Designing an antibody Fv against a putative carboxymethylenebutenolidase

The target, a putative carboxymethylenebutenolidase from Synechocystis sp.: MTVDIKTTLVTIPNQNLQIAGYLAEPVAVGQYPVVIVIQEIFGVNSHIRDVTERVAKEGYVAIAPAIYQRQAPGFEEGYTPEGIEAGRKLKDQTSSAEILSDLEATIAYAQTLPNVKPEEVGLIGFCFGGWIVYLGASLPTVKATASFYGAGIPHWAPGTAEPPITYTDKIQGTLYAFFGLEDTSIPMADTEQIEQALTKYQVNHKIFRYPGADHGFFCDQRASYNAEAAADAWQKVKQLFQTELK

The starting antibody: VH: QVQLVQSGAEVKKPGSSVKVSCKASGGTFSSYTISWVRQAPGQGLEWMGGIIPIFGTANYAQKFQGRVTITADKSTSTAYMELSSLRSEDTAVYYCARDKYDFWSGYRGMDVWGQGTTVTVSS VL: QSVLTQPPSASGTPGQRVTISCSGSSSNIGSDTVNWYQQLPGTAPKLLIYSNNQRPSGVPDRFSGSKSGTSASLAISGLQSEDEADYYCAAWDDSLSGPVFGGGIKLTVL

Predicted structure:
Amino acid sequence: MTVDIKTTLVTIPNQNLQIAGYLAEPVAVGQYPVVIVIQEIFGVNSHIRDVTERVAKEGYVAIAPAIYQRQAPGFEEGYTPEGIEAGRKLKDQTSSAEILSDLEATIAYAQTLPNVKPEEVGLIGFCFGGWIVYLGASLPTVKATASFYGAGIPHWAPGTAEPPITYTDKIQGTLYAFFGLEDTSIPMADTEQIEQALTKYQVNHKIFRYPGADHGFFCDQRASYNAEAAADAWQKVKQLFQTELK
Amino acid sequence: QVQLVQSGAEVKKPGSSVKVSCKASGGTFSSYTISWVRQAPGQGLEWMGGIIPIFGTANYAQKFQGRVTITADKSTSTAYMELSSLRSEDTAVYYCARDKYDFWSGYRGMDVWGQGTTVTVSS
Amino acid sequence: QSVLTQPPSASGTPGQRVTISCSGSSSNIGSDTVNWYQQLPGTAPKLLIYSNNQRPSGVPDRFSGSKSGTSASLAISGLQSEDEADYYCAAWDDSLSGPVFGGGIKLTVL
Repeated sequence: MTVDIKTTLVTIPNQNLQIAGYLAEPVAVGQYPVVIVIQEIFGVNSHIRDVTERVAKEGYVAIAPAIYQRQAPGFEEGYTPEGIEAGRKLKDQTSSAEILSDLEATIAYAQTLPNVKPEEVGLIGFCFGGWIVYLGASLPTVKATASFYGAGIPHWAPGTAEPPITYTDKIQGTLYAFFGLEDTSIPMADTEQIEQALTKYQVNHKIFRYPGADHGFFCDQRASYNAEAAADAWQKVKQLFQTELK
Repeated sequence: QVQLVQSGAEVKKPGSSVKVSCKASGGTFSSYTISWVRQAPGQGLEWMGGIIPIFGTANYAQKFQGRVTITADKSTSTAYMELSSLRSEDTAVYYCARDKYDFWSGYRGMDVWGQGTTVTVSS
Repeated sequence: QSVLTQPPSASGTPGQRVTISCSGSSSNIGSDTVNWYQQLPGTAPKLLIYSNNQRPSGVPDRFSGSKSGTSASLAISGLQSEDEADYYCAAWDDSLSGPVFGGGIKLTVL
């Protein structure tokens, strides 16, 4: 059963940086866990705002920080060839250390809100955001992580940083990873490496692999949308957050 | 092996339009950009535009904006380029190419080319 | 006029090393990677080099690419008669929001 929500544009301070954020929260008086919603390569666009609202309607304070605040304040693109090229360049200019710092700042900001339960933090992210939330799951305050089609988790990081898979031993919460079997950006071997790492370090986890689903299968604004896979994955996300965030 | 097979040669009158097809086989059609490049006789290569079938949207070179329409049919793995208001200077070979730049692998250029479609515009 | 500049022609004899240049700007070669295409007479272009210096499967290692600043080079060592072709450089251009090509260089093998 969904709840009424309100949305607000906010500013998340991180030392000298002012990170733009999209906040969605239940209208009803209460104390709610927080879920951080992490963008694809396209900024906090209409799809990410829609997901942020969907999470809030399930009874969470949901917040989407602008990951590209240092590189391109206000960056937002649709699903076009020029949007891909611009977004990929910004992705390559990011820093793992700065991403983790911005996630910590987002958590701290959310904890100043009067309607947020302390220490009840979830992450959900898509594509580049799937990569980011896997990395962010290493933060000790994170209880639940939903990583959607995160490419490069075993092999890639910006600059000379280590890929997120090397942080797997620090994950204390529960992690669900969602992959499409037709996704050419994420070979089967990569998903197997992720599963092996999570198992080796005894992370509570599940891996969901969807036949017939391609990269971006959750986004109903893209031709790759797969309604059956998206519906199943959403049920798994709701179960994860209900179990792990009180 | 991925292959791109284009429709056959066309002879057109000025003022008309042409629609060239490009059918992909042997790969995942939706994950790559299909670009259109033309080459007038004795001239170099000229990018016209492209489409990412997974997104269903197209990007056009400014020179062709308003005259070219690029579409894709995911169910048949076929891309189309339609050029309108044809003139004699549109006489060229038109190529489709798989322009490989998926979100994560980066831009790797046009690694598979169709055989080309000759379009002749004469009165 | 091409956005990327190439000399119109080059020549060499079998066994020689030939270097083909390409000049661009900060909005293309200076901010993105360079690809090279080979076009044999009467055929479609073929990707020869991508990501500045990477060879697709099936391209001999006598073809090599490099990039410095806003310029790029294709080198062909051990020149062979079948290397006689037109060669195009290409890069994504940020200001034009798409790929751009050089004017092409005709390589003659004597």

The target site includes a helical stretch where nonpolar Pro81 and Ile84 mix with charged Glu82, Glu85, Arg88, Lys89 and Lys91. Phe128, Trp131 and Trp156 offer aromatic surface, while loops supply Glu182, Thr184, Asp214, His215 and Arg222 through Ser224.

Every structure and outcome here is computed, and none is measured. Antibody residues carry the label VH or VL and are numbered sequentially along each chain; unlabelled residues are the target's. Each trial alters the incumbent, the best design so far.

1. What does VH W104Y+G106Q do to CDR-H3, when the starting antibody has no reliable placement and so no assignable contacts? Prediction: Predicted binding is unchanged and remains poor. A smaller aromatic ring and an added amide leave the placement unresolved, and the start remains the incumbent.

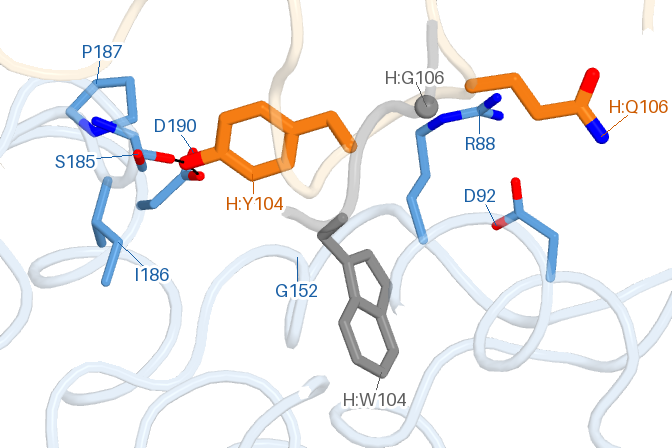
VH W104Y+G106Q, old binder overlaid on the new pose, with old side chains gray, new ones orange and target residues blue, including Arg88, Gly152 and Ser185. Only one of the repeated predictions is pictured each time, with dashes for its possible hydrogen bonds; the text goes by what most predictions agree on, which may be fewer bonds.

2. What about VH W104Q + VL D32M, which removes a CDR-H3 ring and a CDR-L1 charge, neither with known partners? Prediction: The variant scores as poorly as the incumbent and is dropped. It also lacks a settled position, so contacts explain nothing.

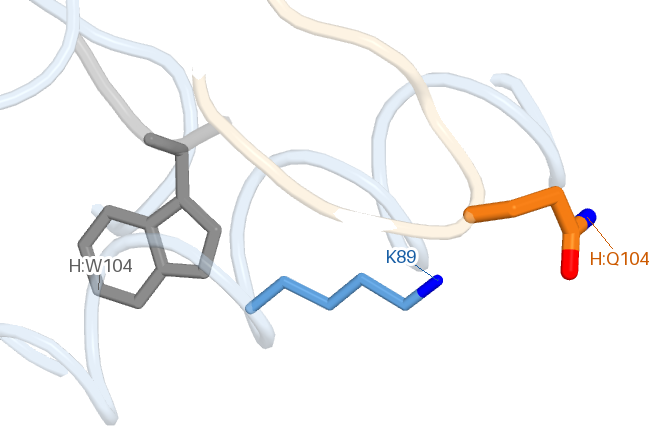
VH W104Q near Lys89, with the old binder overlaid on the new pose.

3. How does VH T33A+R108Y fare, replacing a CDR-H1 threonine and a CDR-H3 arginine whose contacts are undefined? Prediction: It scores slightly above the start, and both changes carry forward. Placement is still uncertain, and the gain cannot be assigned to either the smaller side chain or the lost charge.

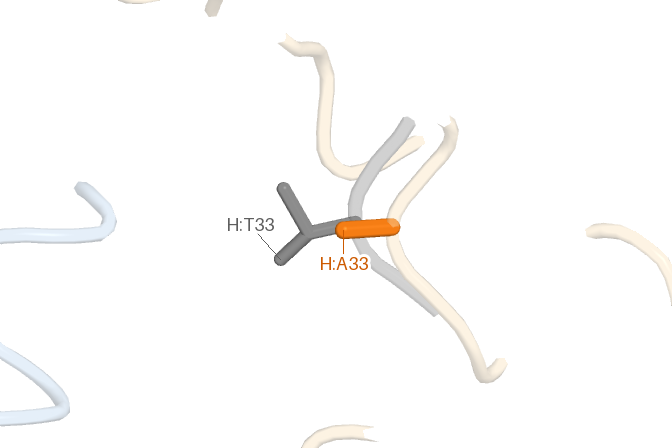
VH T33A, with no target residue close enough to draw.

4. Does VH G56M + VL W92R matter, adding bulk in CDR-H2 and charge in CDR-L3 at positions without established partners? Prediction: Predicted binding is essentially unchanged. No dependable interface emerges, and the incumbent stays.

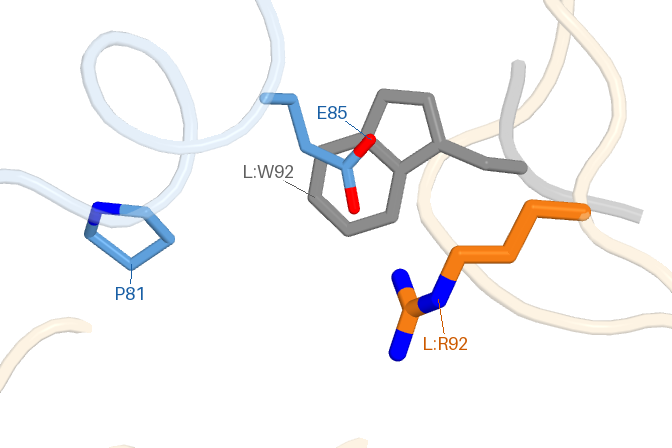
VL W92R beside Pro81 and Glu85.

5. What if VH S31Y+Y108R puts a ring in CDR-H1 and restores the CDR-H3 arginine, again replacing residues with undefined contacts? Prediction: The pair scores about level with the incumbent and is not kept. Neither new side chain can be reliably placed against the target.

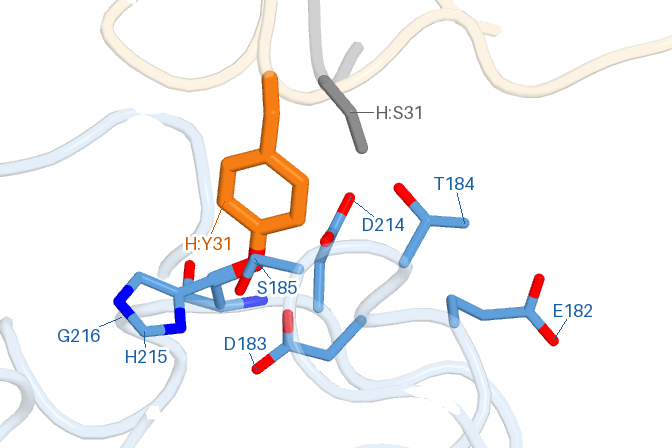
VH S31Y with target residues including Glu182, Thr184, Asp214 and His215.

6. And VH S30R+Y108R, which pairs that reversion with a change at the neighboring serine, also without a known partner? Prediction: Predicted affinity increases, making this the incumbent. The antibody now takes a defined position, with VH Arg30 lying against Glu182 in a salt bridge and VH Arg108 grazing Thr184. Since the reversion brings no gain in trial 5, the charge pair is the likelier cause, though it is not tested alone.

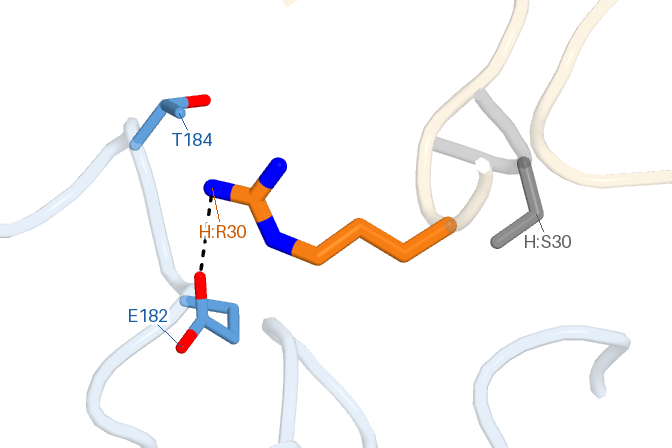
VH S30R with Glu182 and Thr184, the old binder overlaid on the new pose.

7. What follows from VH R30S + VL S51D, replacing the partner of Glu182 and a CDR-L2 serine with no lasting contact? Prediction: Predicted binding is reduced, so the incumbent holds. The placement becomes uncertain, plausibly because the salt bridge is gone, although the new aspartate may contribute.

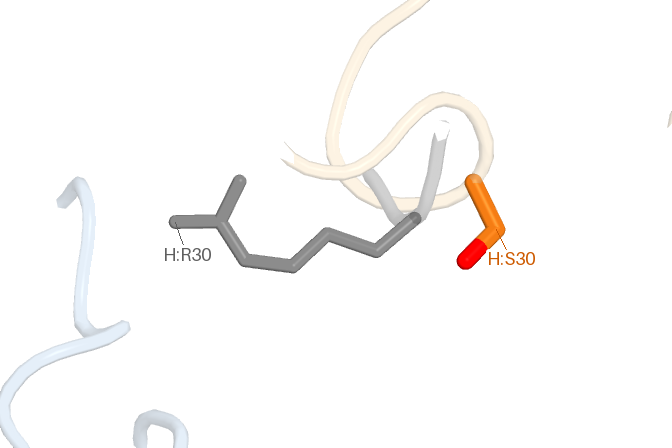
VH R30S, the old binder overlaid on the new pose, with no target residue near enough to show.

8. How does VH R30S+Y32F compare, removing the same bridge along with the hydroxyl of a CDR-H1 tyrosine that has no consistent partner? Prediction: It scores below the incumbent and is discarded. The defined pose disappears again, suggesting that this incumbent relies on VH Arg30, though a second change again clouds the inference.

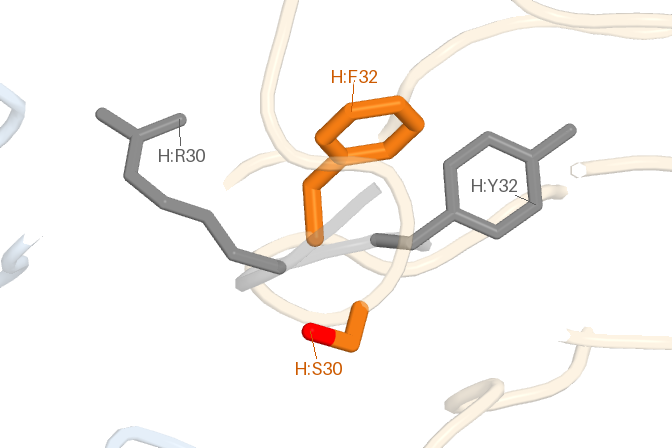
VH R30S+Y32F, the old binder overlaid on the new pose, with no target residue in drawing range.

9. In CDR-H3, VH Phe103 rests against Phe42, Ile84, His215 and Arg222. VH Trp104 meets Lys91, Phe128, Trp131, Ala151, Gly152 and Trp156, with a backbone hydrogen bond to Lys91. What does VH F103W+W104H do? Prediction: It is predicted to impair binding and is set aside. No reliable placement survives. Tryptophan may crowd the first position, or the smaller, more polar histidine may cover the aromatic patch poorly.

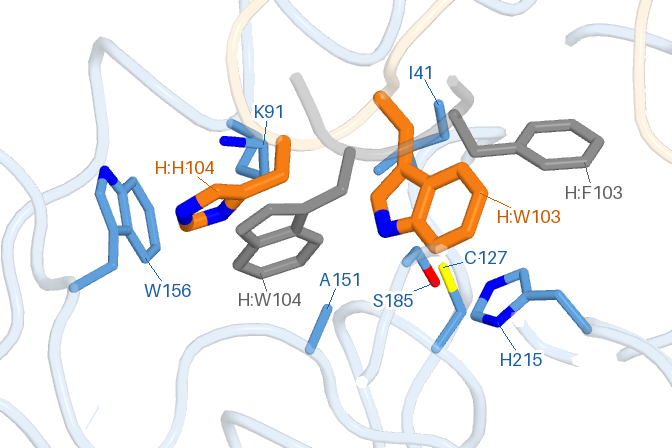
VH F103W+W104H among target residues including Lys91, Ala151, Trp156 and His215.

10. What happens with VH R30S+S105E, exchanging the partner of Glu182 and a CDR-H3 serine that brushes Arg88? Prediction: Predicted binding is improved, and both changes are kept. The antibody shifts, and VH Ser30 hydrogen-bonds to Asp214. VH Phe55 trades Pro81 for Arg222, VH Tyr101 reaches Pro81, and VH Tyr107 gains a backbone hydrogen bond to Glu85, while VH Ile54 leaves Ile84 and VH Phe103 leaves Arg222. VH Glu105 complements Arg88 in charge but only skims it, so the gain may come from the wider rearrangement.

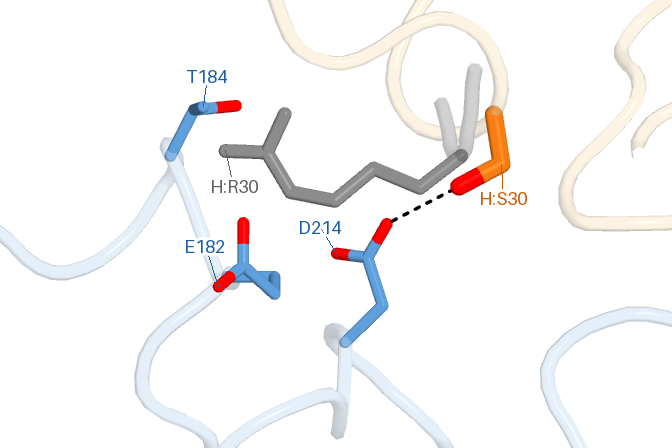
VH R30S with Glu182, Thr184 and Asp214.

11. VH Phe55 in CDR-H2 sits against Tyr79, Thr80, Ile84 and Arg222, while VH Glu105 grazes Arg88. Where does VH F55W+E105S lead? Prediction: Predicted affinity decreases sharply, and the incumbent stands. The antibody loses its defined position. The larger ring may not fit among those neighbors, but removing the glutamate could share the blame.

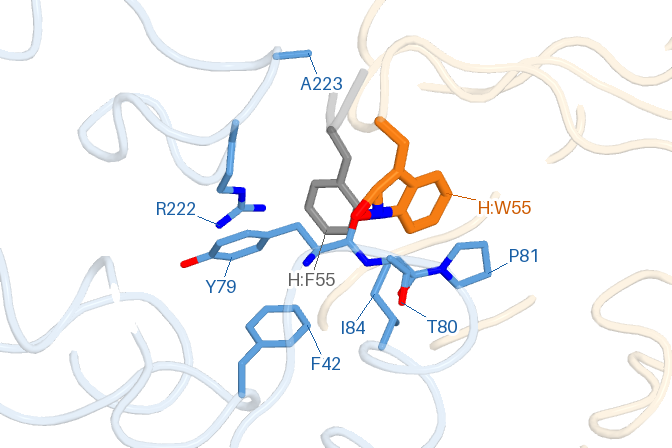
VH F55W with target residues including Tyr79, Thr80, Ile84 and Arg222.

12. What is the effect of VH R108S alone, at an arginine that now makes no persistent target contact? Prediction: The change scores below the incumbent and is rejected. The serine has no steady partner either. VH Ser30 and VH Ser31 gain hydrogen bonds to Thr184, but VH Tyr101 and VL Trp92 lose Pro81, and VH Tyr107 loses its bond to Glu85. The arginine may therefore act indirectly, helping hold CDR-H3 against the helix.

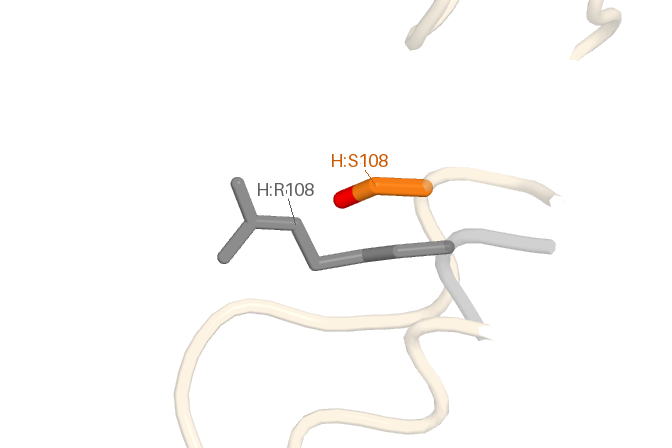
VH R108S, with no target residue close enough to draw.

13. How about VH K100L+E105S, replacing a CDR-H3 lysine without a stable target partner and the glutamate that skims Arg88? Prediction: The pair is predicted to impair binding and is not adopted. The pose becomes unreliable. Direct contacts do not explain this; perhaps the lost charges help shape the loop.

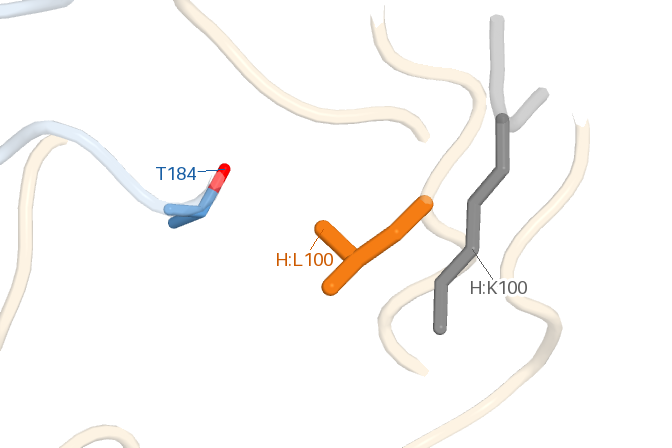
VH K100L near Thr184.

14. What comes of VH K100R+E105S+R108K, which removes the glutamate near Arg88 and swaps two basic residues that lack steady contacts? Prediction: Predicted binding is roughly unchanged, and the incumbent remains. Neither basic residue engages the target, and VH Ser105 brushes Arg88. VH Asp102 gains a hydrogen bond to Ser185 and VH Phe103 regains Arg222, possibly compensating for the glutamate, which is dispensable in this combination.

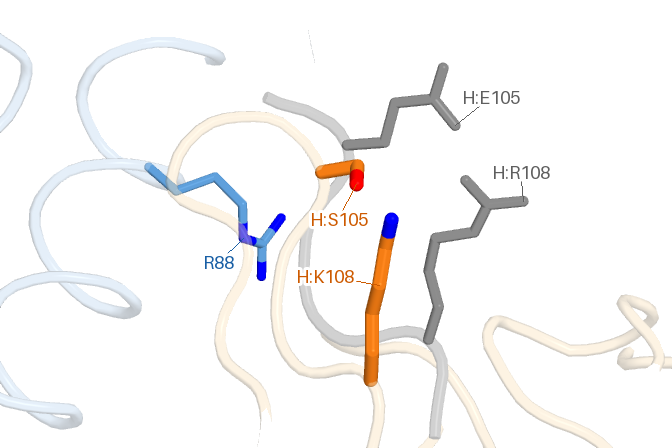
VH E105S+R108K with Arg88.

The best design comes from trial 10 and differs from the start by VH T33A+S105E: VH: QVQLVQSGAEVKKPGSSVKVSCKASGGTFSSYAISWVRQAPGQGLEWMGGIIPIFGTANYAQKFQGRVTITADKSTSTAYMELSSLRSEDTAVYYCARDKYDFWEGYRGMDVWGQGTTVTVSS VL: QSVLTQPPSASGTPGQRVTISCSGSSSNIGSDTVNWYQQLPGTAPKLLIYSNNQRPSGVPDRFSGSKSGTSASLAISGLQSEDEADYYCAAWDDSLSGPVFGGGIKLTVL

It scores far above the start, although its predicted interface is still weak.

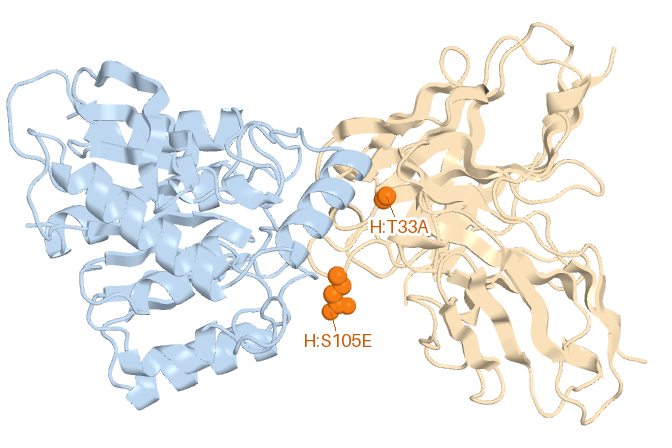
The whole final complex, target pale blue and binder pale orange, with side chains that differ from the start as orange spheres.

What does this target want from a binder? The predictions favor an aromatic core: VH Trp104 against Phe128, Trp131 and Trp156, with VH Phe55, VH Tyr101 and VH Phe103 around Ile84, and VL Trp92 against Pro81, Glu82 and Glu85.

Polar contacts surround that core. VH Ser30 bonds to Asp214, VH Asn59 to Glu82, and the VH Ile54 backbone to Ala223 and Ser224. Acidic VL Asp32 and VL Asp94 pair with Lys89; the former also bridges to Arg88 but lies near the like charge of Glu85. Most of these modelled contacts are not tested individually.

The predictions also favor basic side chains at VH 100 and 108 and, depending on context, glutamate at VH 105 together with serine at VH 30. They disfavor serine at VH 108. On the less certain evidence of paired changes, they also argue against tryptophan at VH 55 or 103, histidine at VH 104 and leucine at VH 100.